# Mutations in an antibody Fv against an EthD domain-containing protein

The target was an EthD domain-containing protein from Bacillales.

Target sequence: MAKMVIMYEEPKDKEKFDEHYFNVHVPLGRNIPNIIKDSVHRVVGSQNTQLNLYLITILEFENMEKLQKAFASPEAKLAEEDGQNFFQYLEKPPIISIID

Starting Fv, numbered sequentially along each chain: VH: EVQLQESGPSLVKPSQTLSLTCSVTGDSITSSFWSWIRKFPGNKLEYMGYILSNGSAIYHPSLKSRISITRDTSKNQYYLQLNSVTTEDTATYYCARGSLDYWGQGTSVTVSS VL: DIVLTQSPATLSVTPGDSVSLSCRASQSVSTLLHWYQQKSHESPRLLIKYATQLHSGIPSRFSGSGSGTDFTLSINSVETEDFGMYFCQQIYMIYFTFGGGTKLEIK

The two are predicted to dock like this:
């Protein structure tokens, strides 16, 4: 099992971020091959951190090999390039972690 | 307040190109994504495609060979071009912002010889 | 493409009745479904976002529920201004689709 965890801090424009993220970015991400499950979670509270966390996306893959193939795909490139369209609504880039 | 207004011909002949303009006030076309939707006789809606903040567009696959969505950021306008029209393209055409929270008034286009 | 099937095609009611309109997806769309109203000679207007979220300025008699494949738009105590067409739309896949619509008409 391998997971990619993408964490967003509170956007400077929450309404436009949500609109783009859920209507454009998430659907583009669903075209990426080998995703077993995707989920998007609103952050309702955080402790012991300076981060102002807002939203967390989790992508699950069968294993690391499948994750690596997925992010080499043209579908993943389109989803990555979509960052150009919504990063204007963010104060900081997302924090990306890969976990087992 | 965001406002959208469609403009263009109301009558187009078969095999010609339908060209429509959406004029936007109250928001910058580079700060959101923008859509074209059409409503056929019989009340069926079709999502045709949208143009993103970076100027790239995504089109419904059934239209991909015939459709182009472009923009002019200096005029705050975006455009629909639909090539090789037939009578089946007769519809009311709408421009709309993003998640379709603001719509233009719609423009009726008839394709007829 | 994800097919959205709305039922009934036509719903005849008396003002004051409470009604439910159905939208069923051919595959799960999670909660990524919007509802729109279109009255005669008007542009569509957004009612409900993300299956359950009432859009700004929409009366509280409208509500949405459901997730996955089965979704409901509810109107508590229908008013004469509510008659018209209602459409659902999925935003789960990049090729967005609309349902065929439900006509709400006076009995």
């Amino acid at each position: 099992m391998a997971k990619m965890v993408i964490m967003y801090e509170e956007p400077k424009d929450k309404e436009k971020f949500d609109e783009h993220y859920f209507n454009v970015h998430v659907p583009l991400g669903r075209n990426i091959p080998n995703i077993i499950k995707d989920s998007v979670h609103r952050v309702v509270g955080s402790q012991n951190t300076q981060l102002n966390l807002y939203l967390i996306t989790i992508l699950e893959f069968e294993n690391m090999e499948k994750l690596q193939k997925a992010f080499a795909s043209p579908e993943a490139k389109l989803a990555e390039e979509d960052g150009q369209n919504f990063f204007q609504y963010l104060e900081k880039p997302p924090i990306i972690s890969i976990i087992d | 307040e965001v406002q959208l207004q469609e403009s263009g011909p109301s009558l187009v002949k078969p095999s010609q190109t339908l060209s429509l303009t959406c004029s936007v006030t109250g928001d910058s076309i580079t700060s959101s994504f923008w859509s074209w939707i059409r409503k056929f006789p019989g009340n069926k809606l079709e999502y045709m495609g949208y143009i993103l903040s970076n100027g790239s567009a995504i089109y419904h696959p059934s239209l991909k060979s015939r459709i182009s969505i472009t923009r002019d950021t200096s005029k705050n306008q975006y455009y629909l071009q639909l090539n090789s029209v037939t009578t089946e393209d007769t519809a009311t055409y709408y421009c709309a912002r993003g998640s379709l929270d603001y719509w233009g008034q719609g423009t009726s286009v008839t394709v007829s010889s | 493409d994800i097919v959205l099937t709305q039922s009934p095609a036509t719903l005849s009611v008396t003002p004051g009745d409470s009604v439910s309109l159905s939208c069923r997806a051919s595959q799960s769309v999670s909660t990524l479904l919007h509802w729109y109203q279109q009255k005669s000679h008007e542009s569509p207007r957004l009612l409900i976002k993300y299956a359950t979220q009432l859009h700004s300025g929409i009366p509280s008699r409208f509500s949405g529920s459901g997730s996955g494949t089965d979704f409901t738009l509810s109107i508590n105590s229908v008013e004469t201004e509510d008659f018209g067409m209602y459409f659902c739309q999925q935003i789960y896949m990049i090729y967005f689709t609309f349902g065929g619509g439900t006509k709400l008409e006076i009995k």

All structures and changes in binding described here came from prediction, and none was measured.

## Heavy-chain Arg97Lys

Arg97Lys, in CDR-H3, reduced predicted binding. Lysine keeps the positive charge but lacks arginine's broad guanidinium group. Neither the starting design nor the mutant could be placed reliably on the target, so contacts offered no explanation.

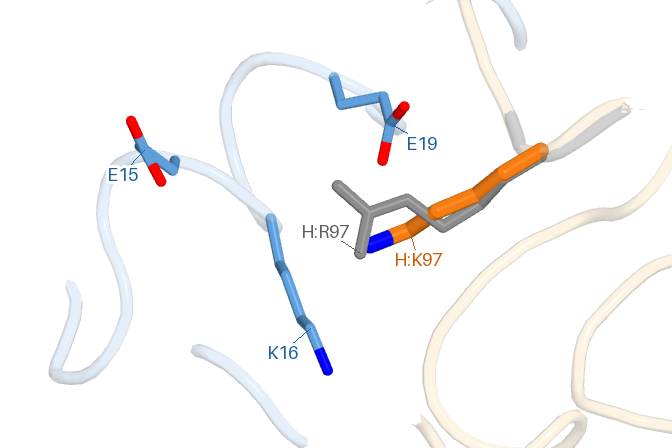
Heavy-chain Arg97Lys near target Glu15, Lys16 and Glu19, with the old side chain gray, the new one orange and target residues blue. Here and below, any dashes link polar atoms that lie close in one sampled model; the text follows the consensus of the predictions, so the two can differ.

## Heavy-chain Asp27Ser

The CDR-H1 mutant Asp27Ser ranked worse than the starting design. Removing a negative charge may have mattered, but the binding position was uncertain both before and after.

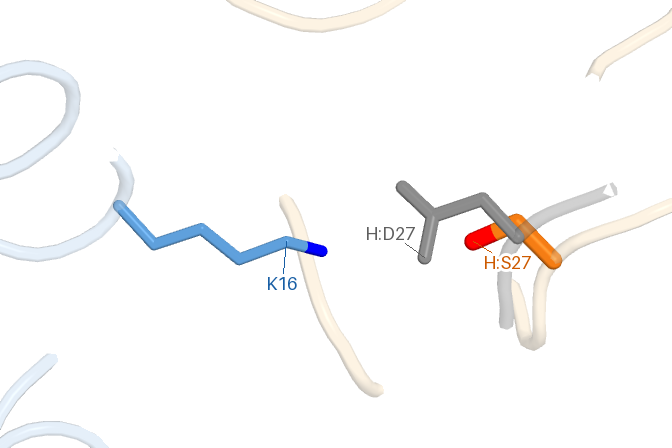
Heavy-chain Asp27Ser beside target Lys16.

## Light-chain Phe96Val

Phe96Val, in CDR-L3, improved predicted binding and became the working design. The Fv now took up a defined position, although Val96 itself made no consistent contact with the target. The benefit was probably indirect, with the smaller side chain perhaps letting neighboring loops settle.

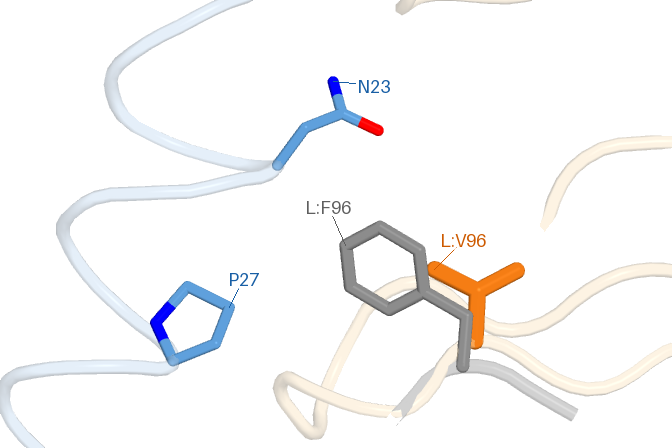
Light-chain Phe96Val with target Asn23 and Pro27.

## Heavy-chain Ser31Asp

Ser31Asp, in CDR-H1, left predicted binding essentially unchanged and was not retained. Both residues hydrogen-bonded through their backbone to target Lys16 and Tyr89, but aspartate lost serine's additional bond to Lys16. The preserved backbone bonds may explain the tolerance.

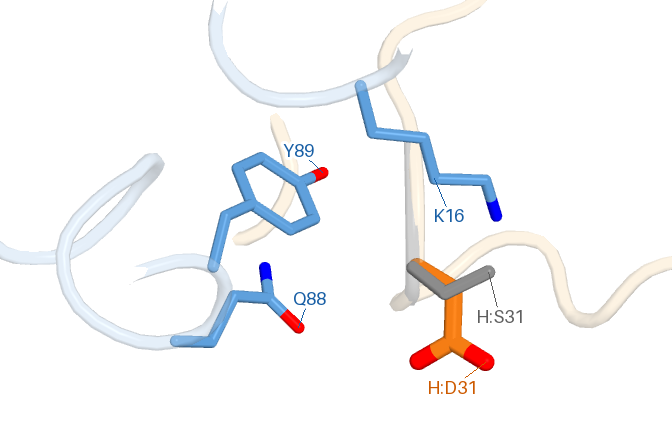
Heavy-chain Ser31Asp with target Lys16, Gln88 and Tyr89.

## Heavy-chain Leu52Tyr

A large predicted loss followed Leu52Tyr in CDR-H2. Leucine had rested against target Val24 and Asn85, whereas the mutant had no dependable placement. The longer, rigid aromatic side chain probably did not fit the space between them.

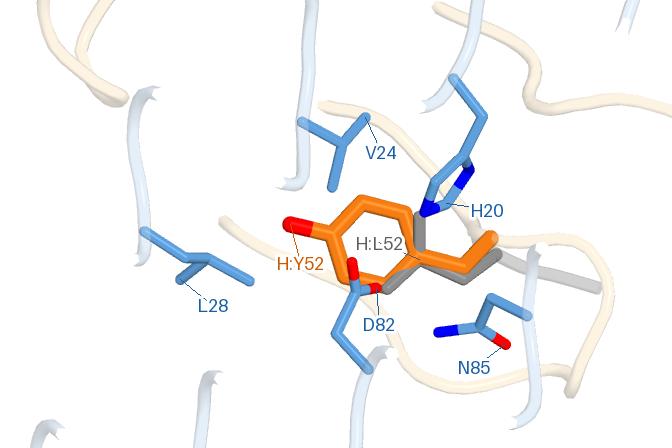
Heavy-chain Leu52Tyr among target His20, Val24, Leu28, Asp82 and Asn85.

## Light-chain Leu32Ile

With Leu32Ile in CDR-L1, the Fv was predicted to bind more weakly. Leucine had packed against target Phe22, and the mutant's position became uncertain. Since the two residues are isomers, branching closer to the backbone may have spoiled the fit.

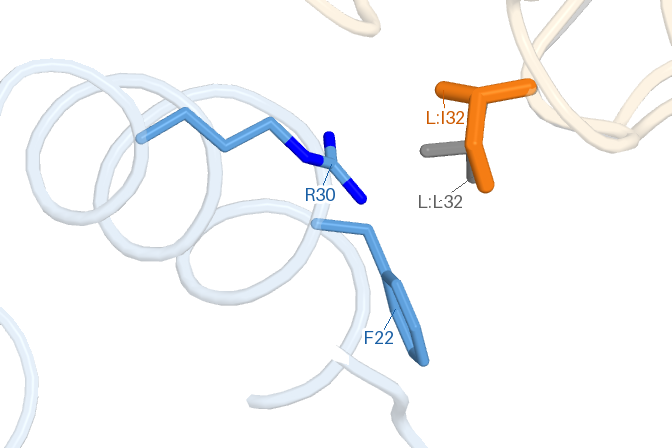
Light-chain Leu32Ile near target Phe22 and Arg30.

## Light-chain Ile91Leu

Ile91Leu, in CDR-L3, ranked about level with the working design, which kept isoleucine. Both side chains lay against target Phe22 and Asn23, suggesting that this site accepted either branching pattern.

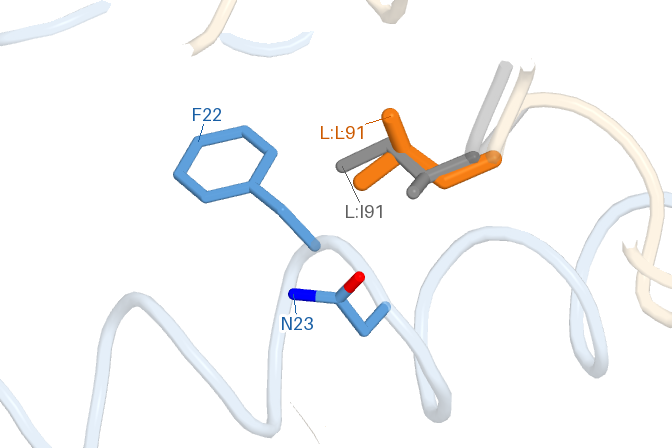
Light-chain Ile91Leu with target Phe22 and Asn23.

## Heavy-chain Asp27Pro

Asp27Pro, in CDR-H1, was predicted to destabilize the complex severely. In the working design, aspartate formed a salt bridge with target Lys16; with proline, no reliable complex emerged. Loss of the charge could account for the earlier serine result too, while proline may also have distorted the loop.

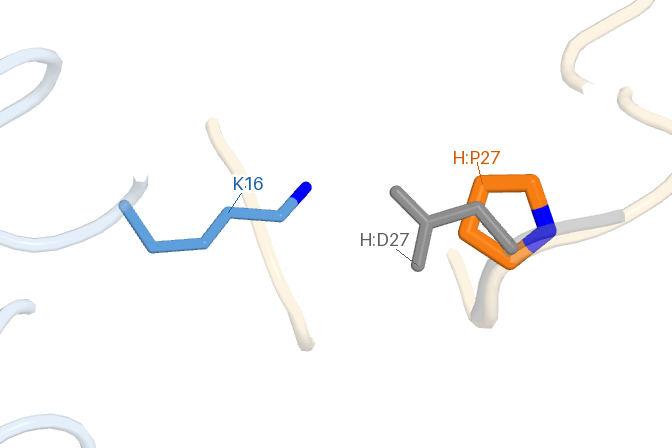
Heavy-chain Asp27Pro beside target Lys16.

## Heavy-chain Ser32Gly

Predicted binding fell sharply with Ser32Gly in CDR-H1. Serine had only grazed target Lys16 and Tyr89, too little to explain why the mutant lost its defined position. Glycine's flexibility may have loosened the loop carrying Asp27 and Ser31.

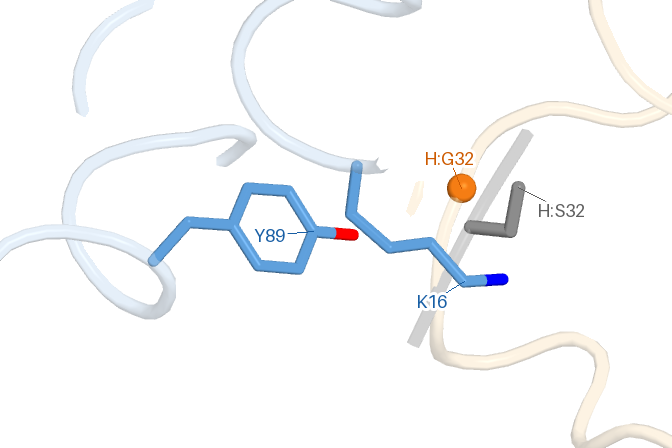
Heavy-chain Ser32Gly with target Lys16 and Tyr89.

## Heavy-chain Ser99Arg

The CDR-H3 mutant Ser99Arg ranked far worse. Serine had hydrogen-bonded to target Glu19 and sat snugly against it, while the mutant could not be placed with confidence. Arginine complements glutamate in charge, but it was probably too large for so close an approach.

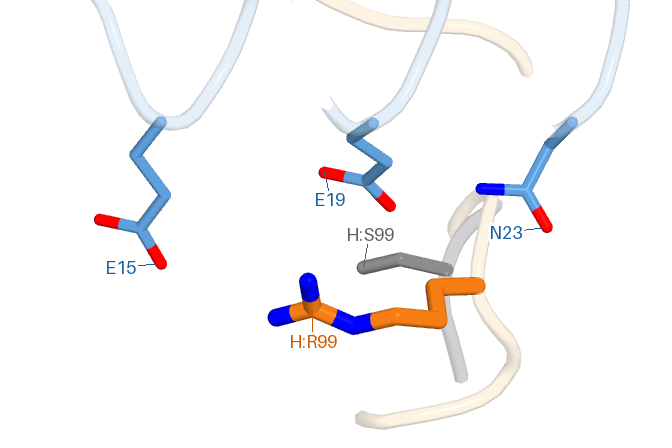
Heavy-chain Ser99Arg near target Glu15, Glu19 and Asn23.

## Light-chain Tyr50Ser

Tyr50Ser, in CDR-L2, made little difference to predicted binding and was not carried forward. Tyrosine had leaned on target Phe22, whereas serine made no lasting contact. This aromatic pairing therefore appeared dispensable.

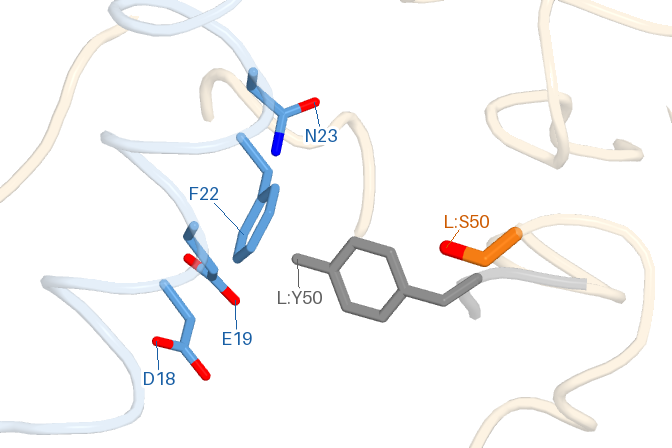
Light-chain Tyr50Ser with target Asp18, Glu19, Phe22 and Asn23.

## Heavy-chain Ser53Phe

Ser53Phe, in CDR-H2, greatly reduced predicted binding. Serine had packed against target Asn85 and hydrogen-bonded to its backbone and to Gln88. The mutant's placement was unresolved, plausibly because phenylalanine put a bulky ring with no hydroxyl into a tight polar site.

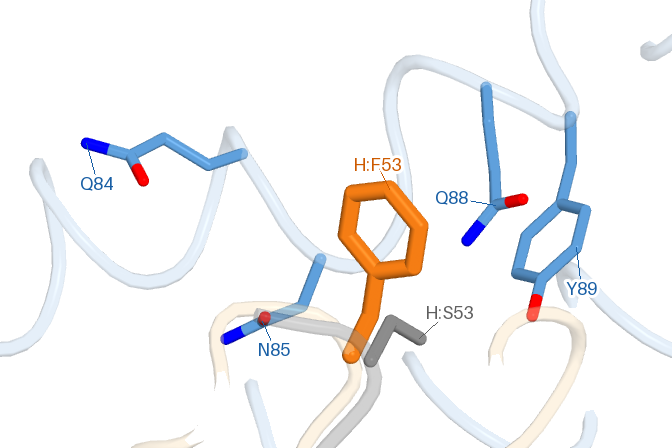
Heavy-chain Ser53Phe among target Gln84, Asn85, Gln88 and Tyr89.

## Heavy-chain Asn54Thr

The neighboring mutation Asn54Thr gave a predicted loss. Asparagine had lain against target Asn85, bonding to it through both backbone and side chain, and the mutant had no well-defined position. Threonine, shorter and lacking an amide, probably could not reproduce that pairing.

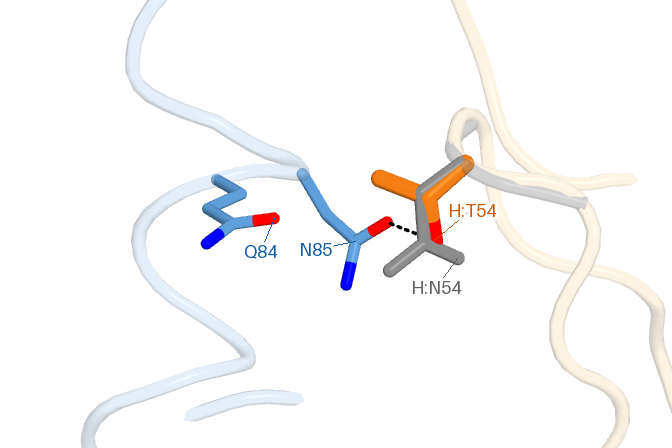
Heavy-chain Asn54Thr with target Gln84 and Asn85.

## Heavy-chain Ser53Thr

Ser53Thr ranked worse, though less drastically than phenylalanine at the same position. Threonine retained a hydroxyl that might have bonded to target Asn85 and Gln88 as serine did, yet the complex became uncertain. Together, these mutants suggested that even an added methyl group crowded the site.

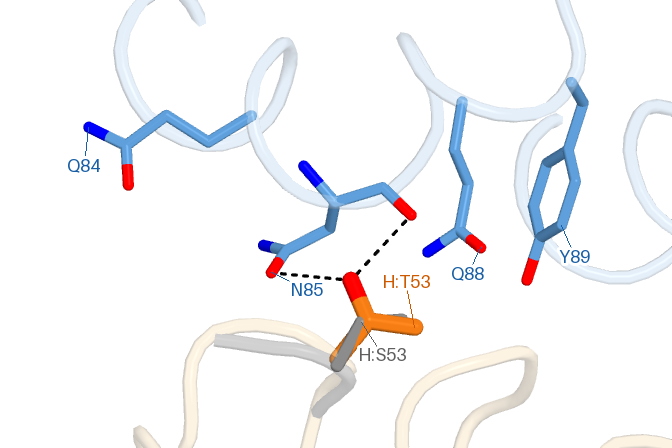
Heavy-chain Ser53Thr among target Gln84, Asn85, Gln88 and Tyr89.

## Heavy-chain Phe33Leu

The Fv carrying Phe33Leu in CDR-H1 was predicted to bind much more weakly. The ring had spanned target Glu19, His20, Asn23 and Val24, and without it no convincing placement remained. Leucine, although hydrophobic, presumably lacked the broad, flat face needed to cover this stretch of helix.

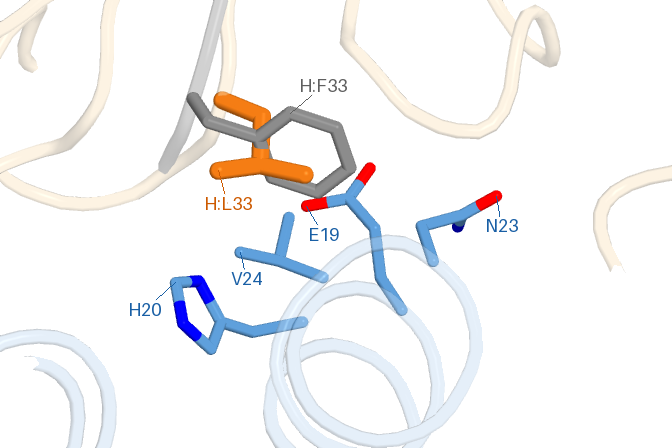
Heavy-chain Phe33Leu with target Glu19, His20, Asn23 and Val24.

## Heavy-chain Tyr50Met

Tyr50Met, in CDR-H2, produced a predicted gain and joined light-chain Val96 in the working design. Tyrosine had pressed against target Val24, which methionine only brushed, and light-chain Ile94 now packed there. Heavy-chain Ser53 also exchanged its packing against target Asn85 for a further hydrogen bond to it. The slimmer, flexible side chain may have allowed its neighbors to fit better.

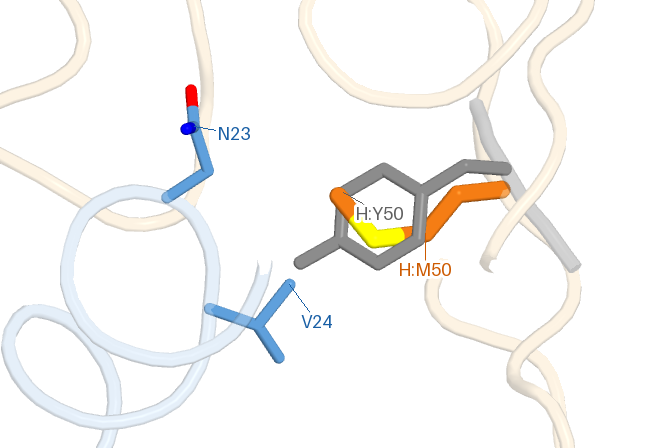
Heavy-chain Tyr50Met near target Asn23 and Val24.

## Light-chain Met93Ser

With Met93Ser in CDR-L3, the Fv was predicted to bind much more tightly, and this mutant became the working design. Methionine had made only glancing contact with target Pro27 and Asn31, and serine kept just the touch on Pro27. These contacts did not explain the gain, although a small polar residue may have suited the loop better than a long, poorly buried one.

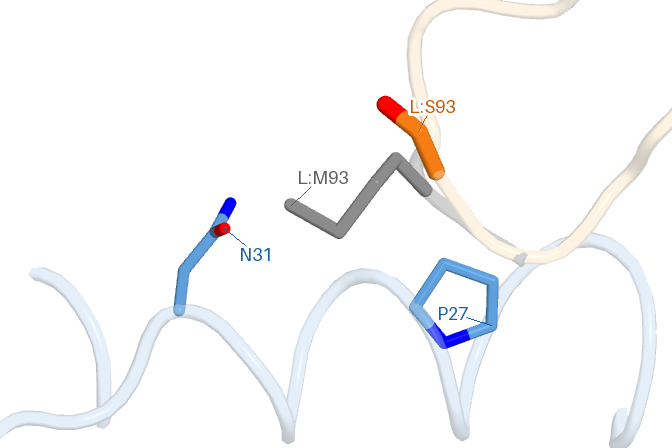
Light-chain Met93Ser with target Pro27 and Asn31.

## The resulting complex

The best design combined heavy-chain Tyr50Met with light-chain Phe96Val and Met93Ser. It ranked far better than the starting Fv, and its interface was predicted with confidence.

Final Fv: VH: EVQLQESGPSLVKPSQTLSLTCSVTGDSITSSFWSWIRKFPGNKLEYMGMILSNGSAIYHPSLKSRISITRDTSKNQYYLQLNSVTTEDTATYYCARGSLDYWGQGTSVTVSS VL: DIVLTQSPATLSVTPGDSVSLSCRASQSVSTLLHWYQQKSHESPRLLIKYATQLHSGIPSRFSGSGSGTDFTLSINSVETEDFGMYFCQQIYSIYVTFGGGTKLEIK

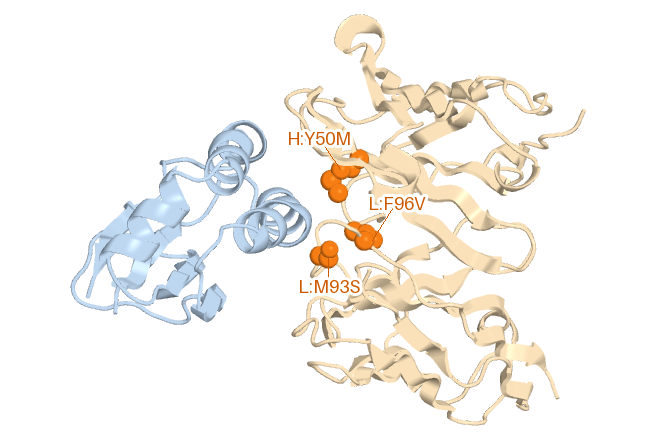
The whole final complex, with the target pale blue, the binder pale orange and side chains that differ from the start as orange spheres.

## What the predictions favored against this target

The modelled site was helical and combined a packing surface with polar flanks. On the surface around target Val24, the predictions favored an aromatic ring at heavy-chain Phe33 and a compact aliphatic side chain at heavy-chain Leu52. Light-chain Ile94 covered target Val24, Pro27 and Leu28, and light-chain Tyr92 packed against and backbone-bonded to target Arg30, though neither was mutated.

The flanks favored precisely sized polar residues on the heavy chain: acidic Asp27 opposite target Lys16, small Ser99 against Glu19, and Ser53 with the amide of Asn54 along Gln84, Asn85 and Gln88. Heavy-chain Thr30 and Ser31 added backbone hydrogen bonds. Heavy-chain Arg97 lay near target Lys16, and heavy-chain Asp101 near Glu15 and Glu19, but relieving these like-charge pairings was not tested.

Near target Phe22, light-chain positions 50 and 91 tolerated the substitutions tried, whereas light-chain position 32 preferred leucine to isoleucine. The predictions disfavored added bulk at heavy-chain positions 52, 53 and 99, proline or glycine at the CDR-H1 positions tested, and lysine in place of heavy-chain Arg97. They favored keeping the close contacts intact and trimming large side chains beside them, as with heavy-chain Met50 and light-chain Ser93 and Val96, none of which made more than slight contact with the target.